Side-chain choices in a minibinder for a putative nickel-responsive regulator

The binder covers a β-sheet face of a putative nickel-responsive regulator from TACK group archaea. This surface has a nonpolar middle of methionine, valine and isoleucine, bordered by polar residues, an exposed edge strand and a charged helix. All structures and binding effects described here are computed, not measured.

Target sequence: MKVAIISLALPDSLLWELDRVVEDEGYSSRSEVVRASLRSFLSKRKWLTDLKGSFIATLMFTYLKGKVKADVLDVLKHEFDDVIATEVHMHLEEENCLEILVIKGKGERIKELTGKLSTLRGIEQVEVMTIPLRSEASLINEA

Starting 75-residue binder: SEEAERFLGPEGLARVRRREARARRRARQGEIEKRPGESIESLTRRLVDALSARFPLSPEVLEKARRQFEAHLRQ

Co-folded model of the target and the binder:
């Protein structure tokens, strides 16, 4: 077991909050809280950037029919047909459309699709929720 | 058709194939039309039901999706 010792410069208010967490939530030290926080942060980064991982994602976006070229959107969906498992298309009032794509594939591929959608003129508020494919987190969960 | 493919150039054939692929996707996708005066809650429920019918998602994922859909629709 090897432990590195480092020094951190923190704003006084953040240090105060850290000390409250140590006292109130039963941590043994500042180092324990920092270590737990860092593990959580790094785990999230690895999960989002893991090129080998497979994910299920829901990708939701809205647009006005007249502001988005249907041809351009169809070409994009065709390019990602390998990862798009299903779609739900909703017609809202005043020519608003909402689409939800269920995507199954590698995180890199999901990020690529999300990025391309986000840059299309007329596409508003692209939101994504990703879930890694693991036995414990099975999306085909039989409750 | 076989005859249409003979008379189309590469670009024309590509357009026909894209149109056909779009039609196949629409035949398999869920489609919802908001009703006049429908509450966001009702619309969200129908959206979740349509999604669940087409892809087996766990109750935990469906509840997260429901919250996300509702928040998005309220914008």
């Amino acid at each position: 077991m090897k432990v590195a010792i480092i020094s951190l410069a923190l704003p006084d208010s953040l240090l105060w909050e850290l000390d409250r967490v140590v006292e109130d939530e039963g941590y043994s030290s500042r180092s324990e809280v920092v270590r737990a926080s860092l593990r959580s942060f790094l785990s999230k980064r690895k999960w989002l950037t893991d090129l080998k991982g497979s994910f299920i994602a829901t990708l939701m976006f809205t647009y006005l029919k007249g502001k988005v070229k249907a041809d351009v959107l169809d070409v994009l969906k065709h390019e990602f047909d390998d990862v798009i498992a299903t779609e739900v298309h909703m017609h809202l009032e005043e020519e608003n459309c909402l689409e939800i794509l269920v995507i199954k594939g590698k995180g890199e591929r999901i990020k690529e699709l999300t990025g391309k959608l986000s840059t299309l003129r007329g596409i508003e508020q692209v939101e994504v929720m990703t879930i890694p494919l693991r036995s414990e987190a099975s999306l085909i969960n039989e409750a | 058709s076989e005859e249409a493919e003979r008379f189309l150039g590469p670009e024309g054939l590509a357009r026909v194939r894209r149109r056909e692929a779009r039609a196949r996707r629409r035949a398999r996708q869920g489609e919802i039309e908001k009703r006049p005066g429908e509450s966001i809650e009702s619309l969200t429920r129908r959206l979740v039901d349509a999604l669940s019918a087409r892809f087996p998602l766990s109750p935990e994922v469906l509840e997260k999706a429901r919250r996300q859909f509702e928040a998005h629709l309220r914008q």

The binder's strand pairs with target residues Glu87 to His91, its second helix meets target Asp74, and its third and fourth helices lie across the sheet. Each mutant is compared with its parent, the best design so far.

The first mutant changes glutamate 31 to tryptophan, isoleucine 32 to threonine and arginine 54 to proline. In the parent, Glu31 touches target His91, Ile32 touches Val88 and Met90, and Arg54 touches Thr86. Predicted affinity decreases sharply, and no reliable pose emerges. Threonine offers less nonpolar surface and proline may disrupt the third helix, but the effects cannot be separated.

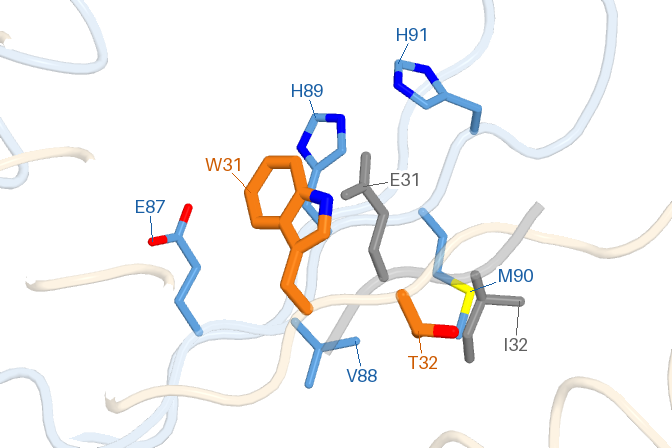
Binder isoleucine 32 to threonine and glutamate 31 to tryptophan beside target Glu87 to His91, with old side chains gray, new ones orange and target residues blue. Each close-up shows one of several predicted models, with close polar atoms joined by dashes; the text goes by what most predictions agree on, which may be fewer bonds.

Lysine 64 to glutamine alters a fourth-helix residue resting on target Met129. This is predicted to weaken binding. Without a dependable model of the complex, the cause is unclear.

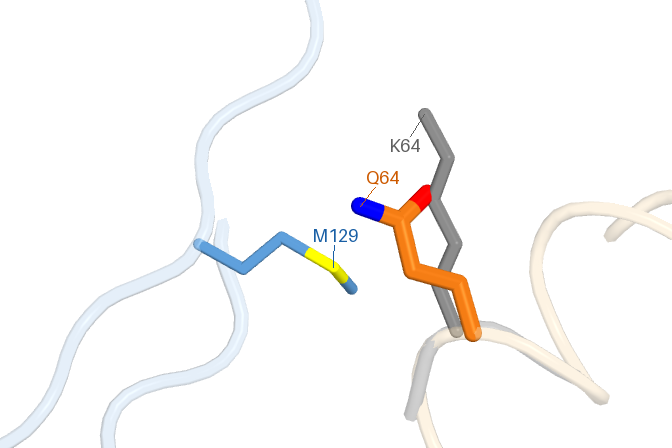
Binder lysine 64 to glutamine, overlaid on the parent pose at target Met129.

Isoleucine 32 to glutamine replaces the strand side chain covering target Val88 and Met90. The mutant is expected to be a much weaker binder. Its placement is uncertain, but an amide probably suits this nonpolar patch poorly.

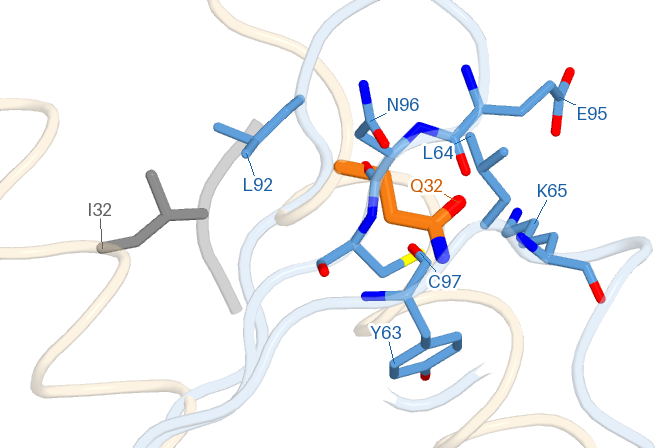
Binder isoleucine 32 to glutamine, overlaid on the parent pose, with target Tyr63, Leu92 and Cys97.

Serine 58 to lysine changes a loop residue that only grazes target Ser138 and Leu139. Predicted affinity decreases. No clear pose results, and serine's marginal contacts do not explain the loss.

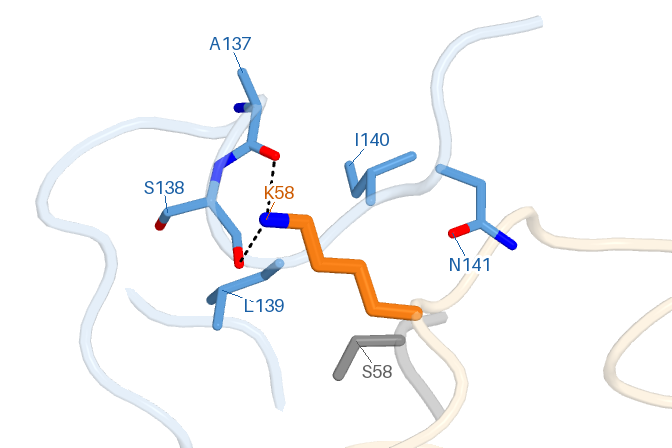
Binder serine 58 to lysine near target Ala137 to Asn141.

Another mutant combines glutamate 31 to tyrosine, lysine 34 to valine and lysine 64 to glutamine. Glu31 and Lys64 touch target His91 and Met129 respectively, while Lys34 forms a salt bridge with target Glu93. Predicted affinity is about unchanged, so the parent stays. The binder shifts: Tyr31 meets target Glu87 and His89, Val34 meets Met90, and Gln64 meets Ile131. New salt bridges elsewhere may offset the lost backbone bonds of binder Gly30.

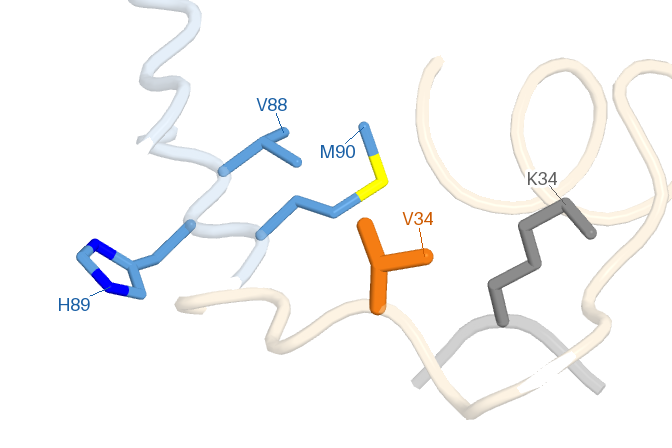
Binder lysine 34 to valine at target Val88, His89 and Met90, with the parent overlaid on the new pose.

Isoleucine 32 to leucine moves a branch in the side chain over target Val88 and Met90. It is predicted to weaken binding, though less than glutamine does. The pose is unresolved, but the comparison suggests that shape matters here as well as hydrophobicity.

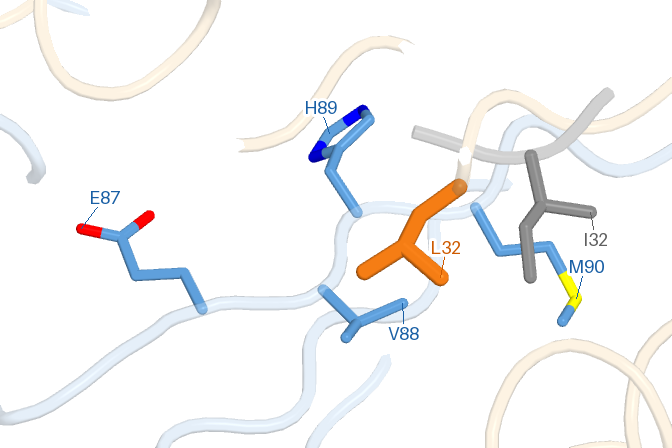
Binder isoleucine 32 to leucine, overlaid on the parent pose at target Val88 and Met90.

Glutamine 29 to arginine accompanies lysine 64 to glutamine, at positions touching target Glu87 and Met129 respectively. A weaker binder is expected, and it cannot be placed reliably. Since Gln64 alone fares similarly, the arginine need not be responsible.

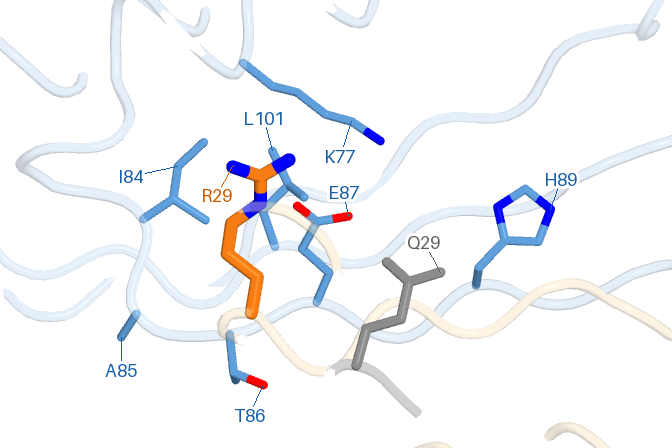
Binder glutamine 29 to arginine, overlaid on the parent pose near target Lys77, Glu87 and His89.

Proline 56 to aspartate alters a loop residue lying against target Ile140. Predicted affinity decreases greatly, with no trustworthy pose. Aspartate may both loosen the loop and put charge beside a nonpolar group.

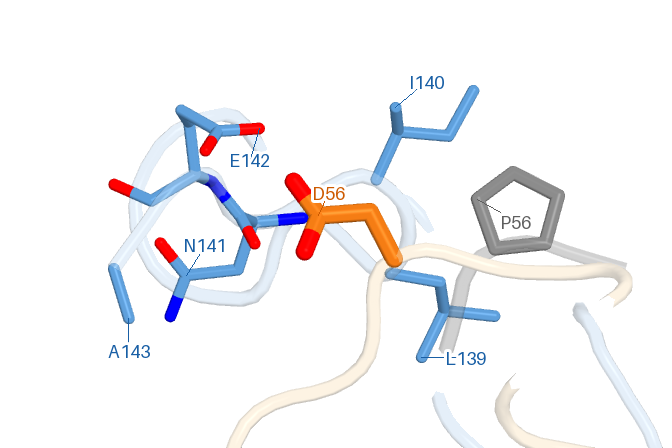
Binder proline 56 to aspartate, overlaid on the parent pose near target Leu139 to Ala143.

Proline 56 to methionine, lysine 64 to phenylalanine and phenylalanine 69 to leucine come together. Pro56 contacts target Ile140, Lys64 contacts Met129, and Phe69 contacts Met60 and Ile100. The combination is predicted to weaken binding greatly, leaving the geometry uncertain. Losing proline is again a plausible cause, though this mutant does not isolate it.

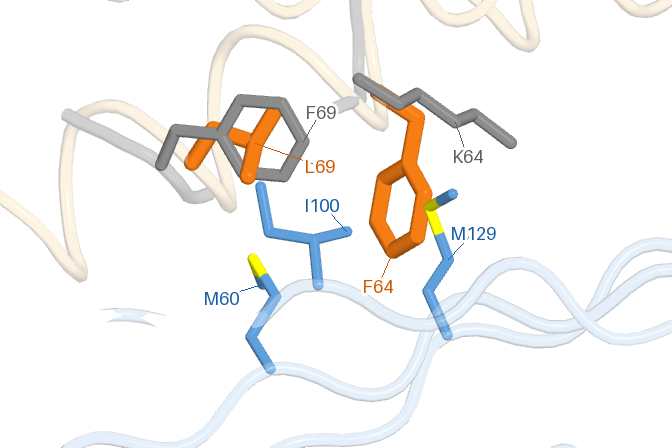
Binder phenylalanine 69 to leucine and lysine 64 to phenylalanine, with target Met60, Ile100 and Met129.

Phenylalanine 69 to arginine replaces the fourth-helix ring over target Met60 and Ile100. A much weaker binder is expected. No convincing complex is modelled, probably because burying a charge among nonpolar residues is costly.

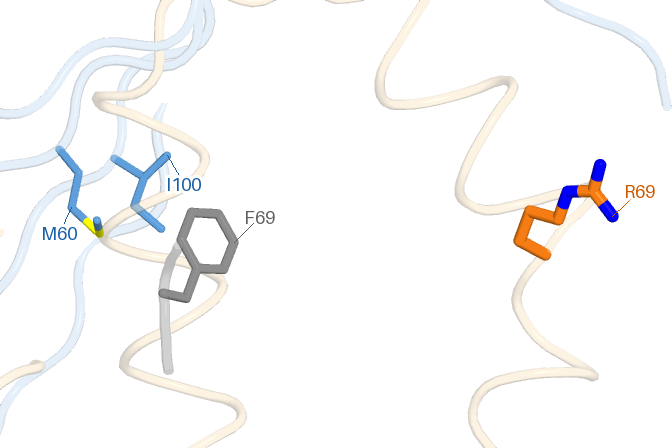
Binder phenylalanine 69 to arginine, overlaid on the parent pose at target Met60 and Ile100.

Glutamate 33 to glutamine in the strand is paired with leucine 57 to phenylalanine in the loop. Glu33 only brushes target His91, and Leu57 scarcely reaches Ile56 and Leu139. Predicted affinity increases, and this mutant becomes the parent. Gln33 now rests on target His91, Phe57 covers Ile56 and Val102, and binder Arg28 gains a salt bridge to target Asp81. Fuller packing may explain the gain, though neither substitution can be credited alone.

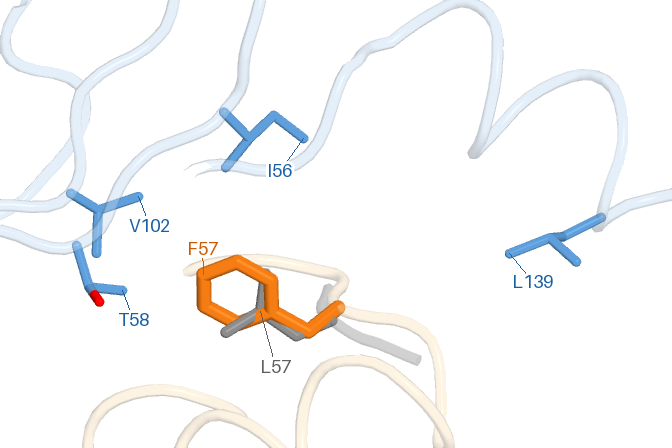
Binder leucine 57 to phenylalanine among target Ile56, Thr58, Val102 and Leu139.

The next mutant takes phenylalanine 55 to alanine, phenylalanine 57 to leucine and lysine 64 to glutamine. Both loop rings contact target Ile56 and Val102, and Lys64 lies on Met129. The trio is predicted to strengthen binding and is carried forward. Ala55 touches target Thr86, Leu57 keeps Val102, and Gln64 hydrogen-bonds to Thr58 and the Met129 backbone. Binder Gln68 also gains a bond to the target's Thr58 backbone. Gln64 alone is unfavorable in the starting design, so perhaps the slimmer loop lets the fourth helix settle where these bonds can form.

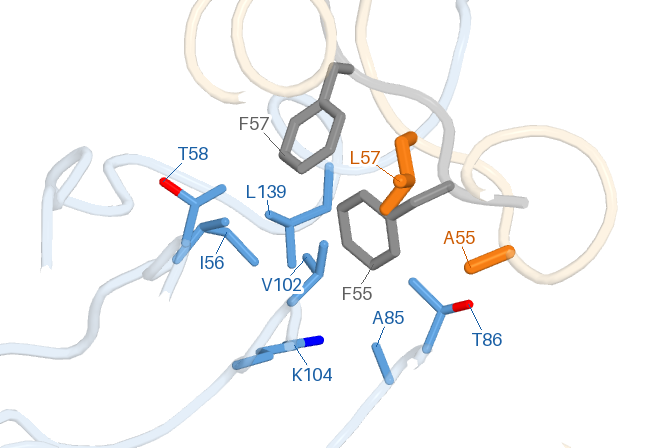
Binder phenylalanine 55 to alanine and phenylalanine 57 to leucine, with target Ile56, Thr86 and Val102.

Serine 58 to tyrosine enlarges a loop residue that skims target Leu139. Predicted affinity hardly moves, and serine is kept. The tyrosine finds no lasting contact, suggesting that this position offers little packing.

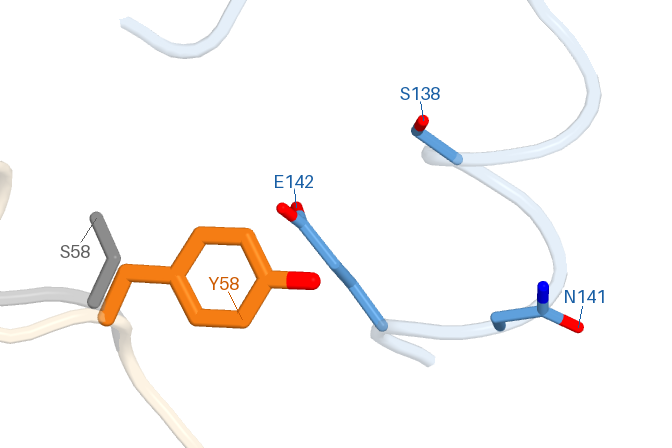
Binder serine 58 to tyrosine near target Ser138, Asn141 and Glu142.

Glycine 30 to histidine comes with glutamine 68 to tyrosine. Gly30 pairs with the target backbone at Glu87 and His89, while Gln68 hydrogen-bonds to Thr58 and the Glu127 backbone. This mutant is expected to be a far weaker binder. The pose shifts, with His30 keeping the strand pairing and Tyr68 leaving target Thr58 to bond with the Gln125 backbone. Losing the glutamine's network is a likely cause, although bulk at position 30 may contribute.

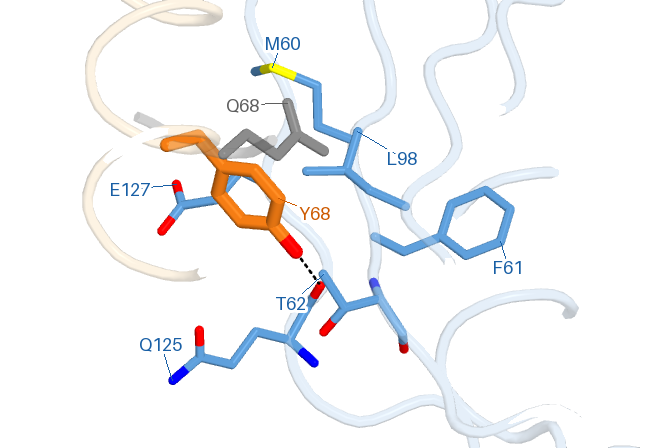
Binder glutamine 68 to tyrosine at target Met60, Gln125 and Glu127, with the parent overlaid on the new pose.

Leucine 57 to methionine joins glutamine 68 to histidine, changing a contact with target Val102 and the same hydrogen-bond network. Predicted affinity decreases steeply. Met57 holds no steady contact, and His68 bonds to target Glu127 but not Thr58. Binder Gln64 also loses both its hydrogen bonds, so damage to packing and polar contacts may add up.

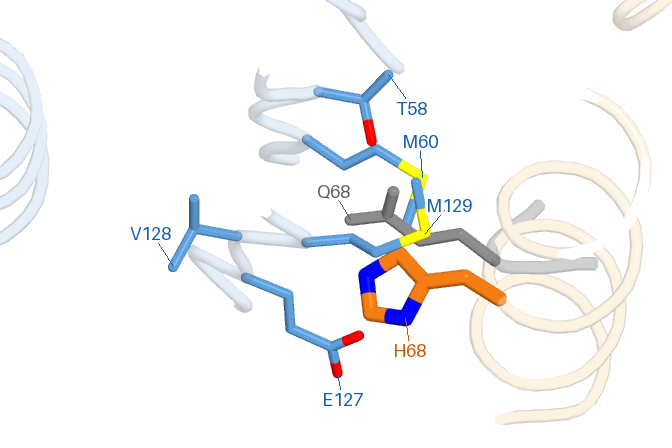
Binder glutamine 68 to histidine beside target Thr58, Met60, Glu127 and Met129.

Phenylalanine 69 to valine replaces a ring that now touches target Met60, Met90 and Leu98. The mutant is expected to be a stronger binder and becomes the parent. Val69 sits against target Leu98 and Ile100, and binder Leu73 gains contact with target Leu92. A compact side chain that remains nonpolar may seat this helix better.

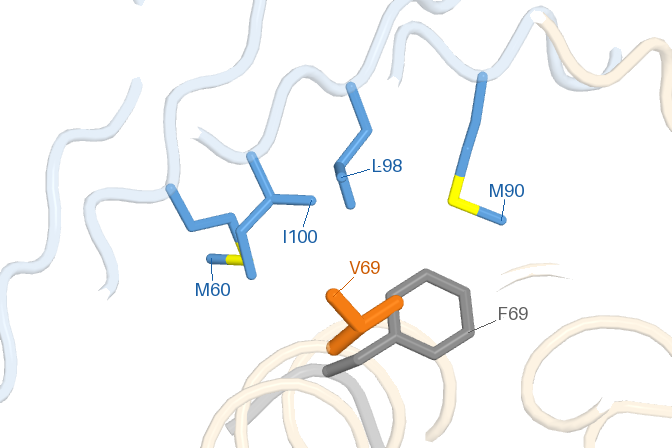
Binder phenylalanine 69 to valine among target Met60, Met90, Leu98 and Ile100.

Arginine 25 to leucine changes a second-helix residue that forms a salt bridge with target Asp74 and lies near target Lys77. Predicted binding is about the same, and arginine stays. Leu25 touches both residues, while binder Arg24 gains bonds to target His78 and Asp81. These contacts and relief of repulsion from Lys77 may balance the lost bridge.

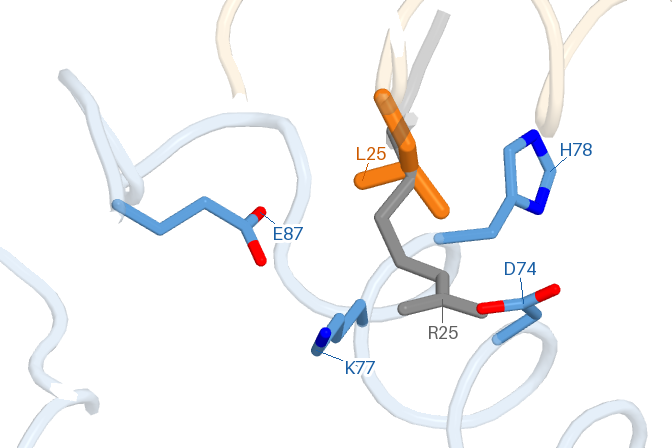
Binder arginine 25 to leucine at target Asp74, Lys77 and His78, with the parent overlaid on the new pose.

The best design carries glutamate 33 to glutamine, phenylalanine 55 to alanine, lysine 64 to glutamine and phenylalanine 69 to valine. Its interface is modelled with confidence, and it is expected to be a much stronger binder than the start.

Its sequence: SEEAERFLGPEGLARVRRREARARRRARQGEIQKRPGESIESLTRRLVDALSARAPLSPEVLEQARRQVEAHLRQ

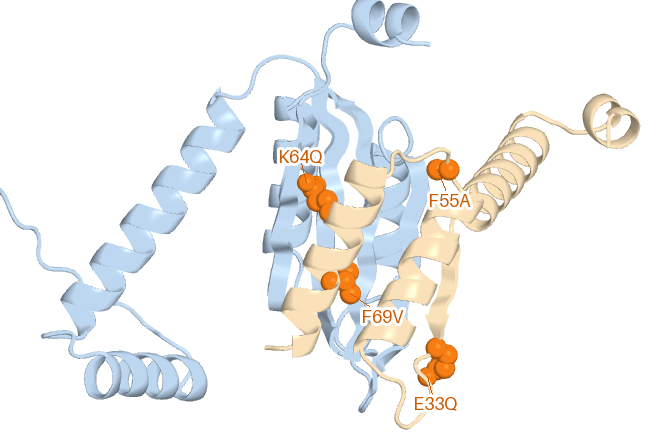
The whole final complex, with the target pale blue, the binder pale orange and side chains that differ from the start as orange spheres.

For this target, the predictions favor a binder strand whose backbone pairs with target Glu87 to His91 through positions 30, 32 and 34, with isoleucine at 32 covering Val88 and Met90. They favor aliphatic side chains over the sheet, from binder Leu43, Leu47, Leu51, Leu57, Val61, Val69 and Leu73. Glutamines at 64 and 68 suit target Thr58 and nearby backbone, with Gln64 favored alongside a small residue at 55. Binder Arg28 and Lys34 supply salt bridges at the rim, while position 25 also accepts leucine. The predictions argue against replacing Ile32 or Pro56, placing lysine at 58 or burying charge at 69, and, less certainly, against aromatic rings at 68.